# Designing a nanobody against a CopG family regulator

The target was a CopG family transcriptional regulator from Chloroflexota.

Target sequence: MIHRNDITAKIYERLSGQINDATLAAWAFDHFYAIEQAEEEVEANAQELVADALDELMFADEKPFALDDADLRRLIARLQQP

Starting nanobody, numbered sequentially along the chain: QVKLQESGGGLVQPGESLTLSCAVSVRLEGPIYIGWYRQAPGKQREMVASILPYGLKIYLDSVKGRFTVSRDNTKNTVKLQMNSLKPEDTAIYYCNAYEKGPDGSTDYWGQGTQVTVSS

Co-folded model of the target and the binder:
Amino acid sequence: MIHRNDITAKIYERLSGQINDATLAAWAFDHFYAIEQAEEEVEANAQELVADALDELMFADEKPFALDDADLRRLIARLQQP
Amino acid sequence: QVKLQESGGGLVQPGESLTLSCAVSVRLEGPIYIGWYRQAPGKQREMVASILPYGLKIYLDSVKGRFTVSRDNTKNTVKLQMNSLKPEDTAIYYCNAYEKGPDGSTDYWGQGTQVTVSS
């Protein structure tokens, strides 16, 4: 099961330099595939937030969809809202 | 081979509307985005509007509020509604799909459809 906190934790790894943009995008599309193949469930009542976040992250290593640090922090804030 | 086929381009007056349509005649396996680029003479091709795999829509800033992208998966079509057209929107508009997979990424392009907004 993927939770909003799994996504925010991975974004923090990118922001701290533990992983790069390509690794973050690859992580996001692996979860996309797992969800689409019914191998992974999404946190209850967070389906839209998780889906939007995975959309933003899957292509974030390349223009025109690249995300800078400010973009990533805004995404964290959106995911942490109750 | 992937086939993307655009339709709906034409000559219009400023302030008028057009609807572009893109027929997608291929099965794509990976996470894809699909949407529209445009290219004016002597300029680089630029992304106008895209739909991401879960449905997030992204727009070029200069078209936000005027253009709307939509996807109909039952008809395998993507549409671009263009309202309040301006002379600076004059360009060839291309349907584009981008597939990201384990062996790399692939861009798919249509032939383009001309949109001309008279000055």

Every structure and effect on binding described here was computed, so each is a plausible estimate and none is a measurement.

## CDR1 and the target's aromatic surface

We began with p.Pro31Gly/p.Tyr33Met, which came out ahead in the prediction and became the parent sequence. In the binder's CDR1, Pro31 had rested against the target's Phe29, Phe32 and Tyr33, whereas glycine only grazed that surface. Met33, like the tyrosine before it, lay against target Phe59 and Phe65, and framework Met47 now reached Phe65 too. Flexible methionine may have suited those rings, but neither substitution was tested alone.

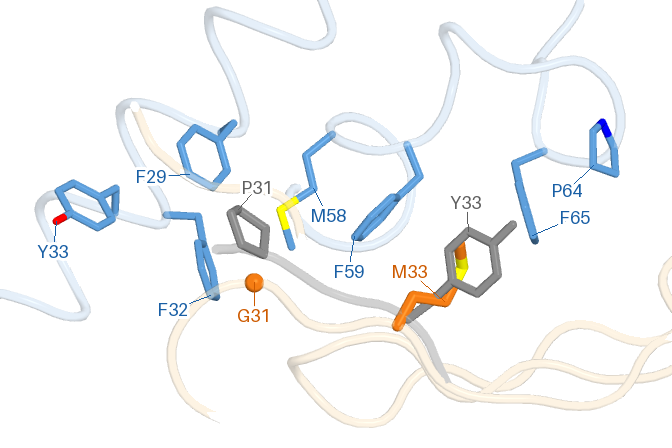
The p.Pro31Gly/p.Tyr33Met site with target Phe29, Phe32, Tyr33, Phe59 and Phe65, showing old side chains in gray, new ones in orange and target residues in blue. Throughout, dashed lines are the polar contacts of just the one model drawn; only those that persist from model to model count as bonds in the text.

Round 2, p.Gly31Leu/p.Lys100Ile, ranked far lower, and the binder could not be placed reliably. In CDR3, Lys100 had touched target Phe29 and Phe59, hydrogen-bonded to the Met58 backbone and formed a salt bridge with Asp61. Isoleucine cannot make those polar bonds, although leucine at 31 might have been equally responsible.

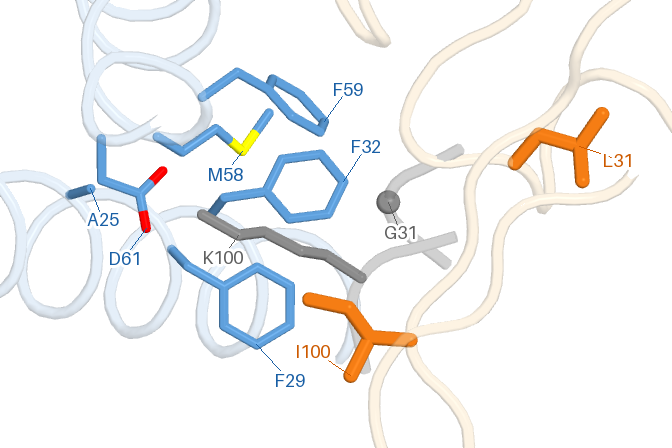
The p.Gly31Leu/p.Lys100Ile variant laid onto the parent's pose, with target Phe29, Phe32, Met58, Phe59 and Asp61.

## The loops around target Asp55 and Phe59

Next, p.Leu52Trp/p.Tyr98Phe was predicted to be very harmful. In CDR2, tryptophan kept leucine's contacts with target Asp55 and Phe59 and added Glu56 and Phe65, but binder Ser50 and Ile58 lost touch with Phe65. In CDR3, Phe98 lacked the hydroxyl that had bonded to target Glu62. Crowding, the missing bond or both could have been the cause.

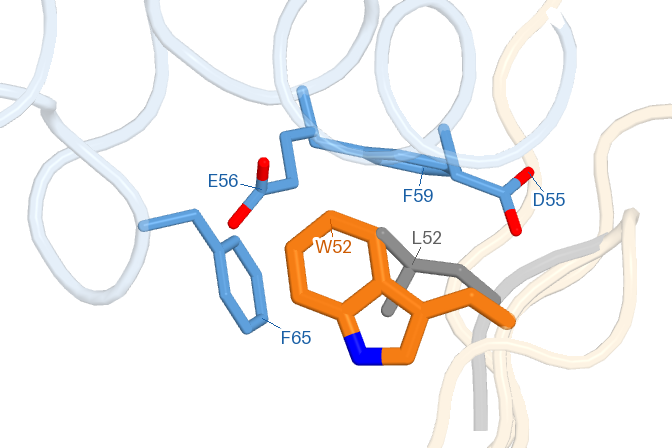
The p.Leu52Trp substitution with target Asp55, Glu56, Phe59 and Phe65.

With p.Pro53Ala/p.Gly101Leu, the modelled interaction got weaker. The binder's Pro53 had nestled against target Phe32, Met58 and Phe59; alanine merely brushed Asp55, and the pose shifted. Position 101 skimmed target Phe29 with either residue, so the larger contact change was at 53.

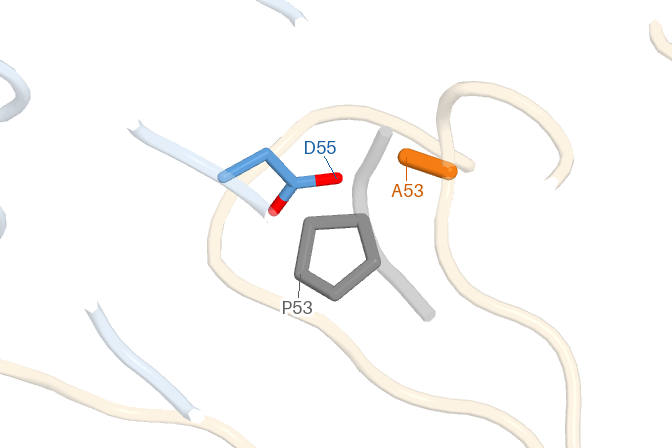
The p.Pro53Ala site with target Asp55, with the old binder laid onto the new pose.

In round 5, p.Pro102Arg ranked about level with the parent sequence and was not kept. Arginine preserved this CDR3 position's contact with target Tyr33 and added a salt bridge to Asp30. Exposed ion pairs compete with water, which may be why it gained nothing.

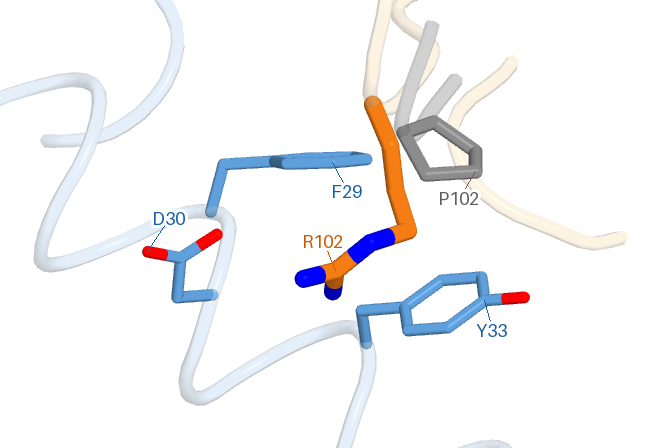
The p.Pro102Arg substitution with target Phe29, Asp30 and Tyr33.

The pair p.Gly30Tyr/p.Gly31Asp fell far behind in the prediction, leaving no trustworthy binding arrangement. Both binder glycines had lain lightly against target Phe32. Added bulk, a charge near aromatic rings or lost backbone freedom might each have disturbed the loop.

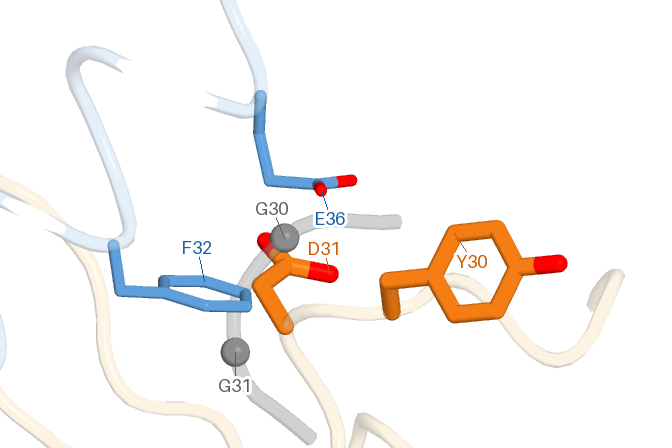
The p.Gly30Tyr/p.Gly31Asp variant laid onto the parent's pose, with target Phe32 and Glu36.

## The patch around target Phe32

Round 7, p.Tyr54Phe, strengthened the modelled interaction and gave us a new parent sequence. The binder's tyrosine had sat against target Phe32, Ala51, Leu54 and Asp55, with a hydrogen bond to Glu36. Phenylalanine gave up that bond but kept those neighbours, still touched Glu36 and reached Ile35. Its backbone remained bonded to Asp55. This largely nonpolar patch apparently preferred a ring without a hydroxyl.

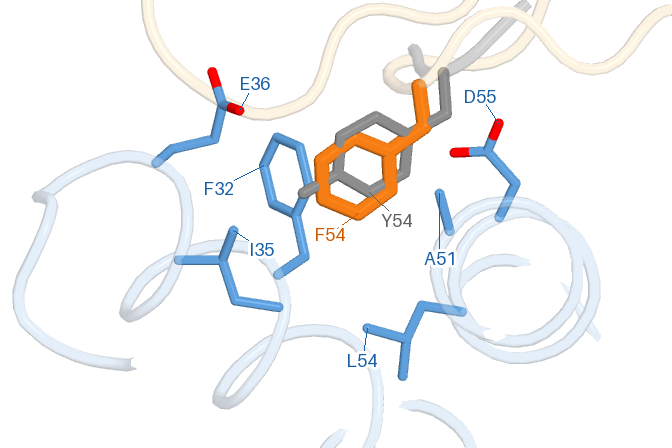
The p.Tyr54Phe substitution with target Phe32, Ile35, Glu36, Ala51, Leu54 and Asp55.

At the same position, p.Phe54Ser ranked lower. Serine formed hydrogen bonds with target Asp52 and Asp55 but left Phe32, Ile35 and Leu54 behind. Binder Gly55 and Leu56 also lost their backbone bonds to Asp55. The new polar contacts seemed a poor exchange for the ring.

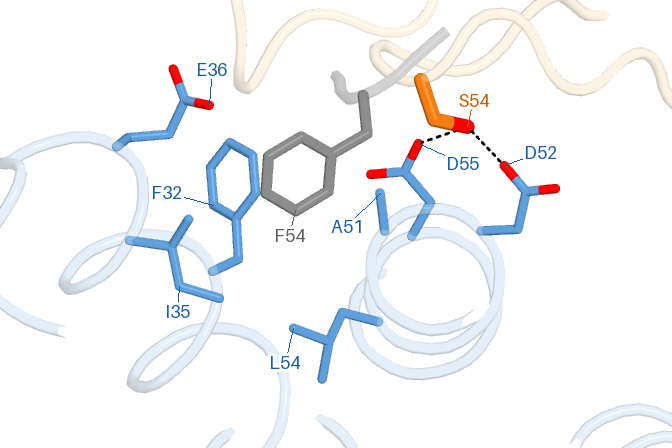
The p.Phe54Ser substitution with target Phe32, Ile35, Asp52, Leu54 and Asp55.

The prediction put p.Met33Ile/p.Leu56Ala far behind. Ile33 still met target Phe59 and Phe65, while Ala56 held on to Asp55 but lost leucine's reach to Asp52 and Glu56. Binder Leu52 also parted from Phe59, and Met47 from Phe65. Either the branching at 33 or the shortening at 56 could have loosened the fit.

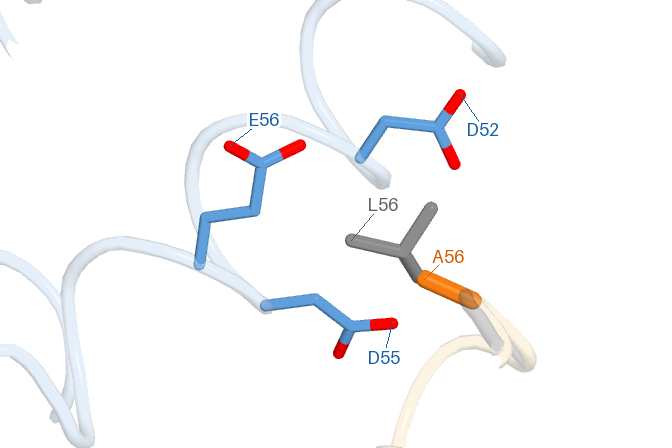
The p.Leu56Ala substitution with target Asp52, Asp55 and Glu56.

In round 10, p.Gly31Val made the modelled interaction much weaker. Glycine had grazed target Phe29, Phe32 and Phe59, but valine found no stable partner. The pose moved, and binder Lys100 lost Phe59 and its salt bridge to Asp61. Since proline had been accommodated here, loop shape may have mattered as much as size. This also made the earlier leucine and aspartate more suspect.

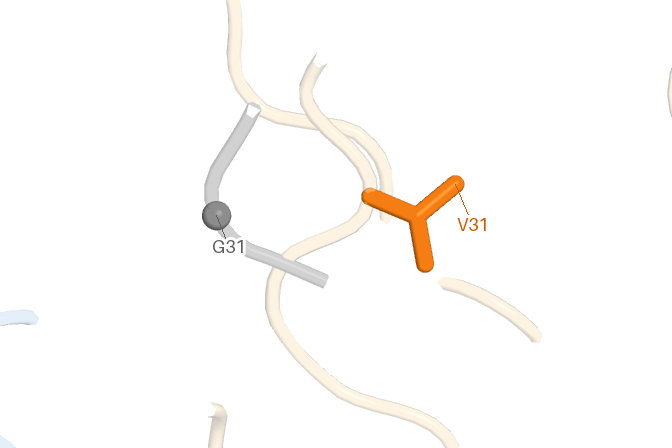
The p.Gly31Val site, with the old binder laid onto the new pose and no target residue near enough to draw.

## CDR2 along the target's helices

Round 11 tested p.Pro53Gly, which was predicted to be harmful. Glycine made a backbone hydrogen bond to target Asp55 but lost proline's contacts with Phe32, Met58 and Phe59. Proline probably both filled this nonpolar spot and stiffened the loop.

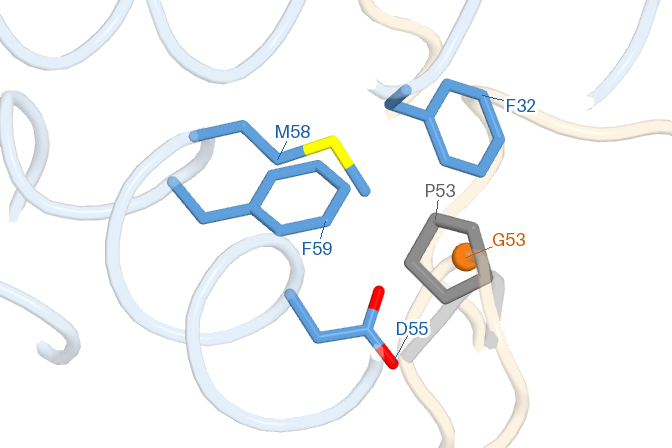
The p.Pro53Gly substitution with target Phe32, Asp55, Met58 and Phe59.

Likewise, p.Pro53Lys came out behind in the prediction. Lysine kept target Phe32, formed a salt bridge with Glu36 and bonded to Asp55 through its backbone. However, it abandoned Met58 and Phe59, and binder Phe54 lost target Ile35 and Leu54. As with alanine and glycine, proline's compact fit seemed hard to replace.

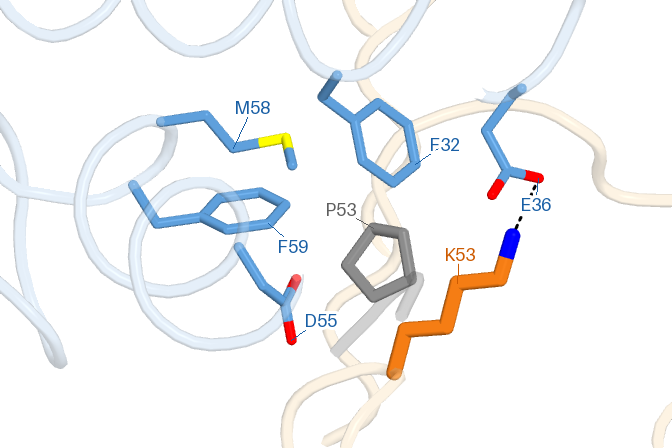
The p.Pro53Lys substitution with target Phe32, Glu36, Asp55, Met58 and Phe59.

With p.Phe54Val, the design ranked far lower, and its placement became uncertain. Valine is nonpolar but short and branched, so it presumably could not span the target's Phe32, Ile35, Ala51 and Leu54 as the ring had.

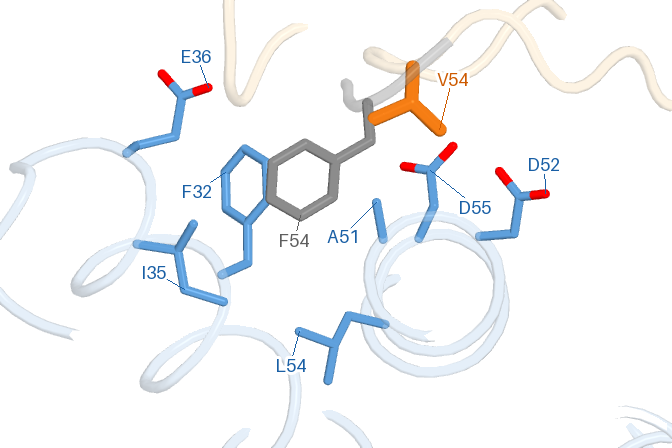
The p.Phe54Val substitution with target Phe32, Ile35, Ala51, Leu54 and Asp55.

Round 14, p.Leu52Ser, sharply weakened the modelled interaction. Serine hydrogen-bonded to target Asp55 but gave up leucine's contact with Phe59. Binder Pro53 also lost target Phe32, and Phe54 lost Ile35. Taken with the tryptophan variant, this suggested that a medium-sized nonpolar side chain supported the loop.

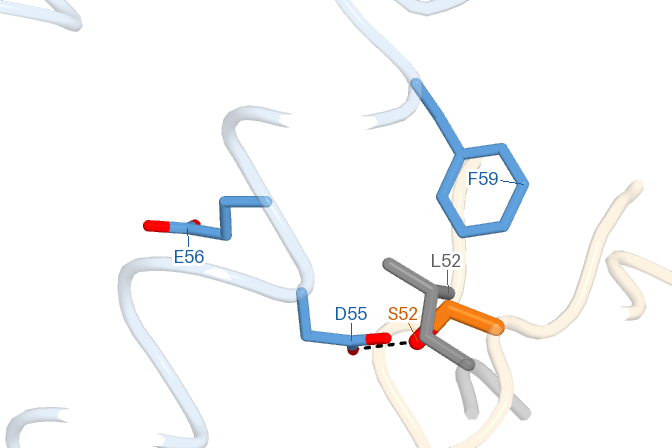
The p.Leu52Ser substitution with target Asp55, Glu56 and Phe59.

## CDR3 and the flanks of CDR2

On its own, p.Gly101Leu was predicted to be helpful and became the parent sequence. The contacts did not explain why: leucine only brushed target Phe29, as glycine had, and binder Lys100 lost Phe59 and its salt bridge to Asp61. The result did point to p.Pro53Ala as the likely problem in round 4, though the parent had changed since then.

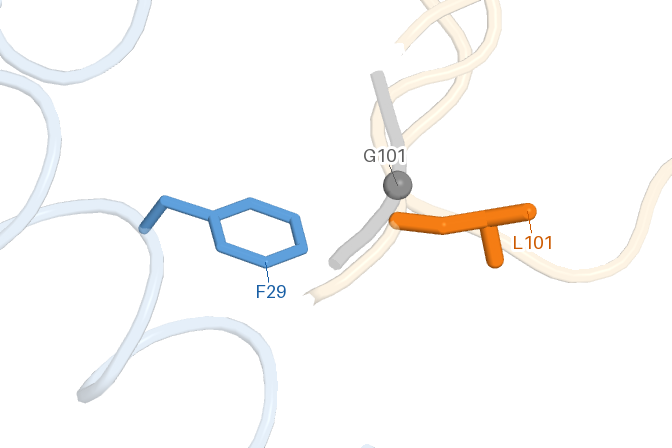
The p.Gly101Leu substitution with target Phe29.

In round 16, p.Ile58Ala dropped far behind in the prediction. Alanine still touched target Phe65, as isoleucine had, and also reached Pro64. Yet binder Met47 lost Phe65, Leu52 lost Asp55 and Pro53 lost Phe32. Isoleucine's bulk may have held CDR2 in register against the target.

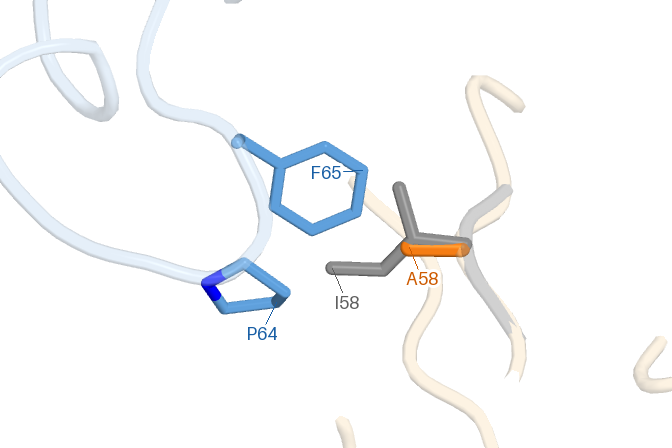
The p.Ile58Ala site with target Pro64 and Phe65, with the old binder laid onto the new pose.

Repeated in the new parent sequence, p.Phe54Ser ranked far lower. Serine again traded the ring's nonpolar contacts for bonds to target Asp52 and Asp55, while binder Gly55 and Leu56 lost their backbone bonds. Binder Lys100 regained its salt bridge to Asp61, evidently without making up the loss.

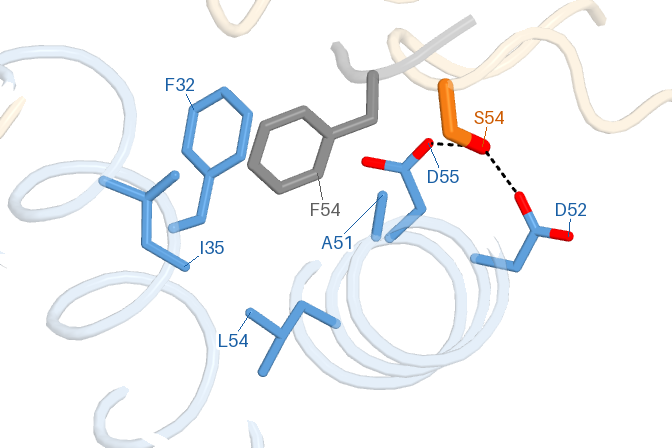
The p.Phe54Ser substitution with target Phe32, Ile35, Asp52, Leu54 and Asp55.

Round 18, p.Glu99Leu, was predicted to be harmful. Neither residue at this CDR3 position made lasting contact with the target, so the contacts offered no explanation.

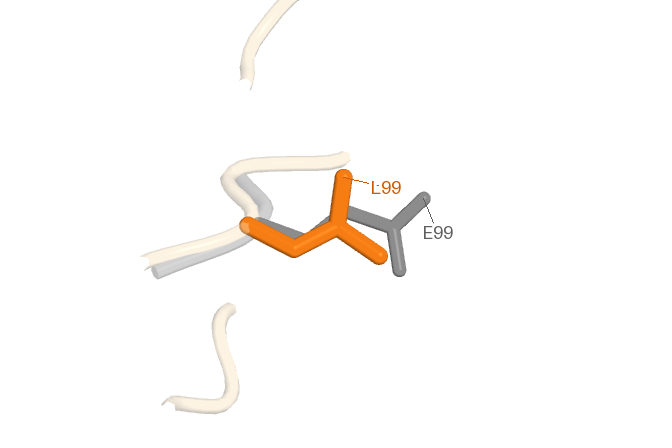
The p.Glu99Leu site, with no target residue near enough to draw.

## What the target wanted from a binder

The best design carried p.Pro31Gly/p.Tyr33Met/p.Tyr54Phe/p.Gly101Leu. It ranked far higher than the starting nanobody, and its interface was predicted with confidence.

Final sequence: QVKLQESGGGLVQPGESLTLSCAVSVRLEGGIMIGWYRQAPGKQREMVASILPFGLKIYLDSVKGRFTVSRDNTKNTVKLQMNSLKPEDTAIYYCNAYEKLPDGSTDYWGQGTQVTVSS

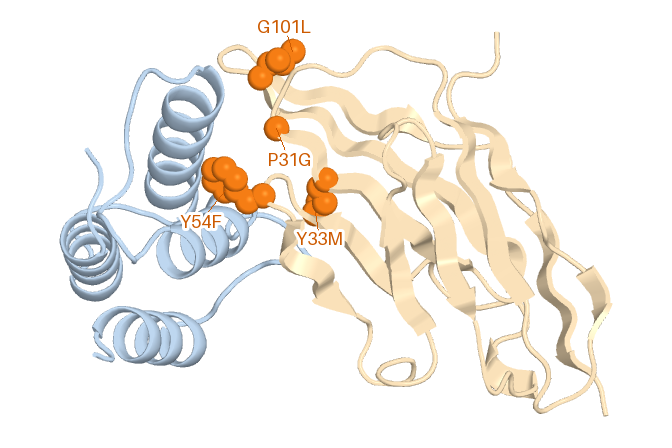
The final complex, with the target in pale blue, the binder in pale orange and the side chains that differ from the start as orange spheres.

The predictions favored a closely fitted, nonpolar CDR2. Binder position 54 did best with phenylalanine against target Phe32, Ile35, Ala51 and Leu54. Position 53 preferred proline against Phe32, Met58 and Phe59, and position 52 preferred leucine beside Phe59. The binder's backbone at 54 to 56 supplied hydrogen bonds to target Asp55.

Around target Phe65, the favored design used the binder's nonpolar Met33, Met47 and Ile58. In CDR3, Tyr98 bonded to target Glu62 and Lys100 to the Met58 backbone, though neither was changed alone. Glycine suited binder position 31, while leucine at 101 and glutamate at 99 were preferred for reasons the contacts left open.

The predictions argued against branched side chains at 31, replacing the proline at 53 and shrinking 52, 54 or 58. Above all, they disfavored giving up nonpolar fit to gain a hydrogen bond or salt bridge with the target's many acidic residues.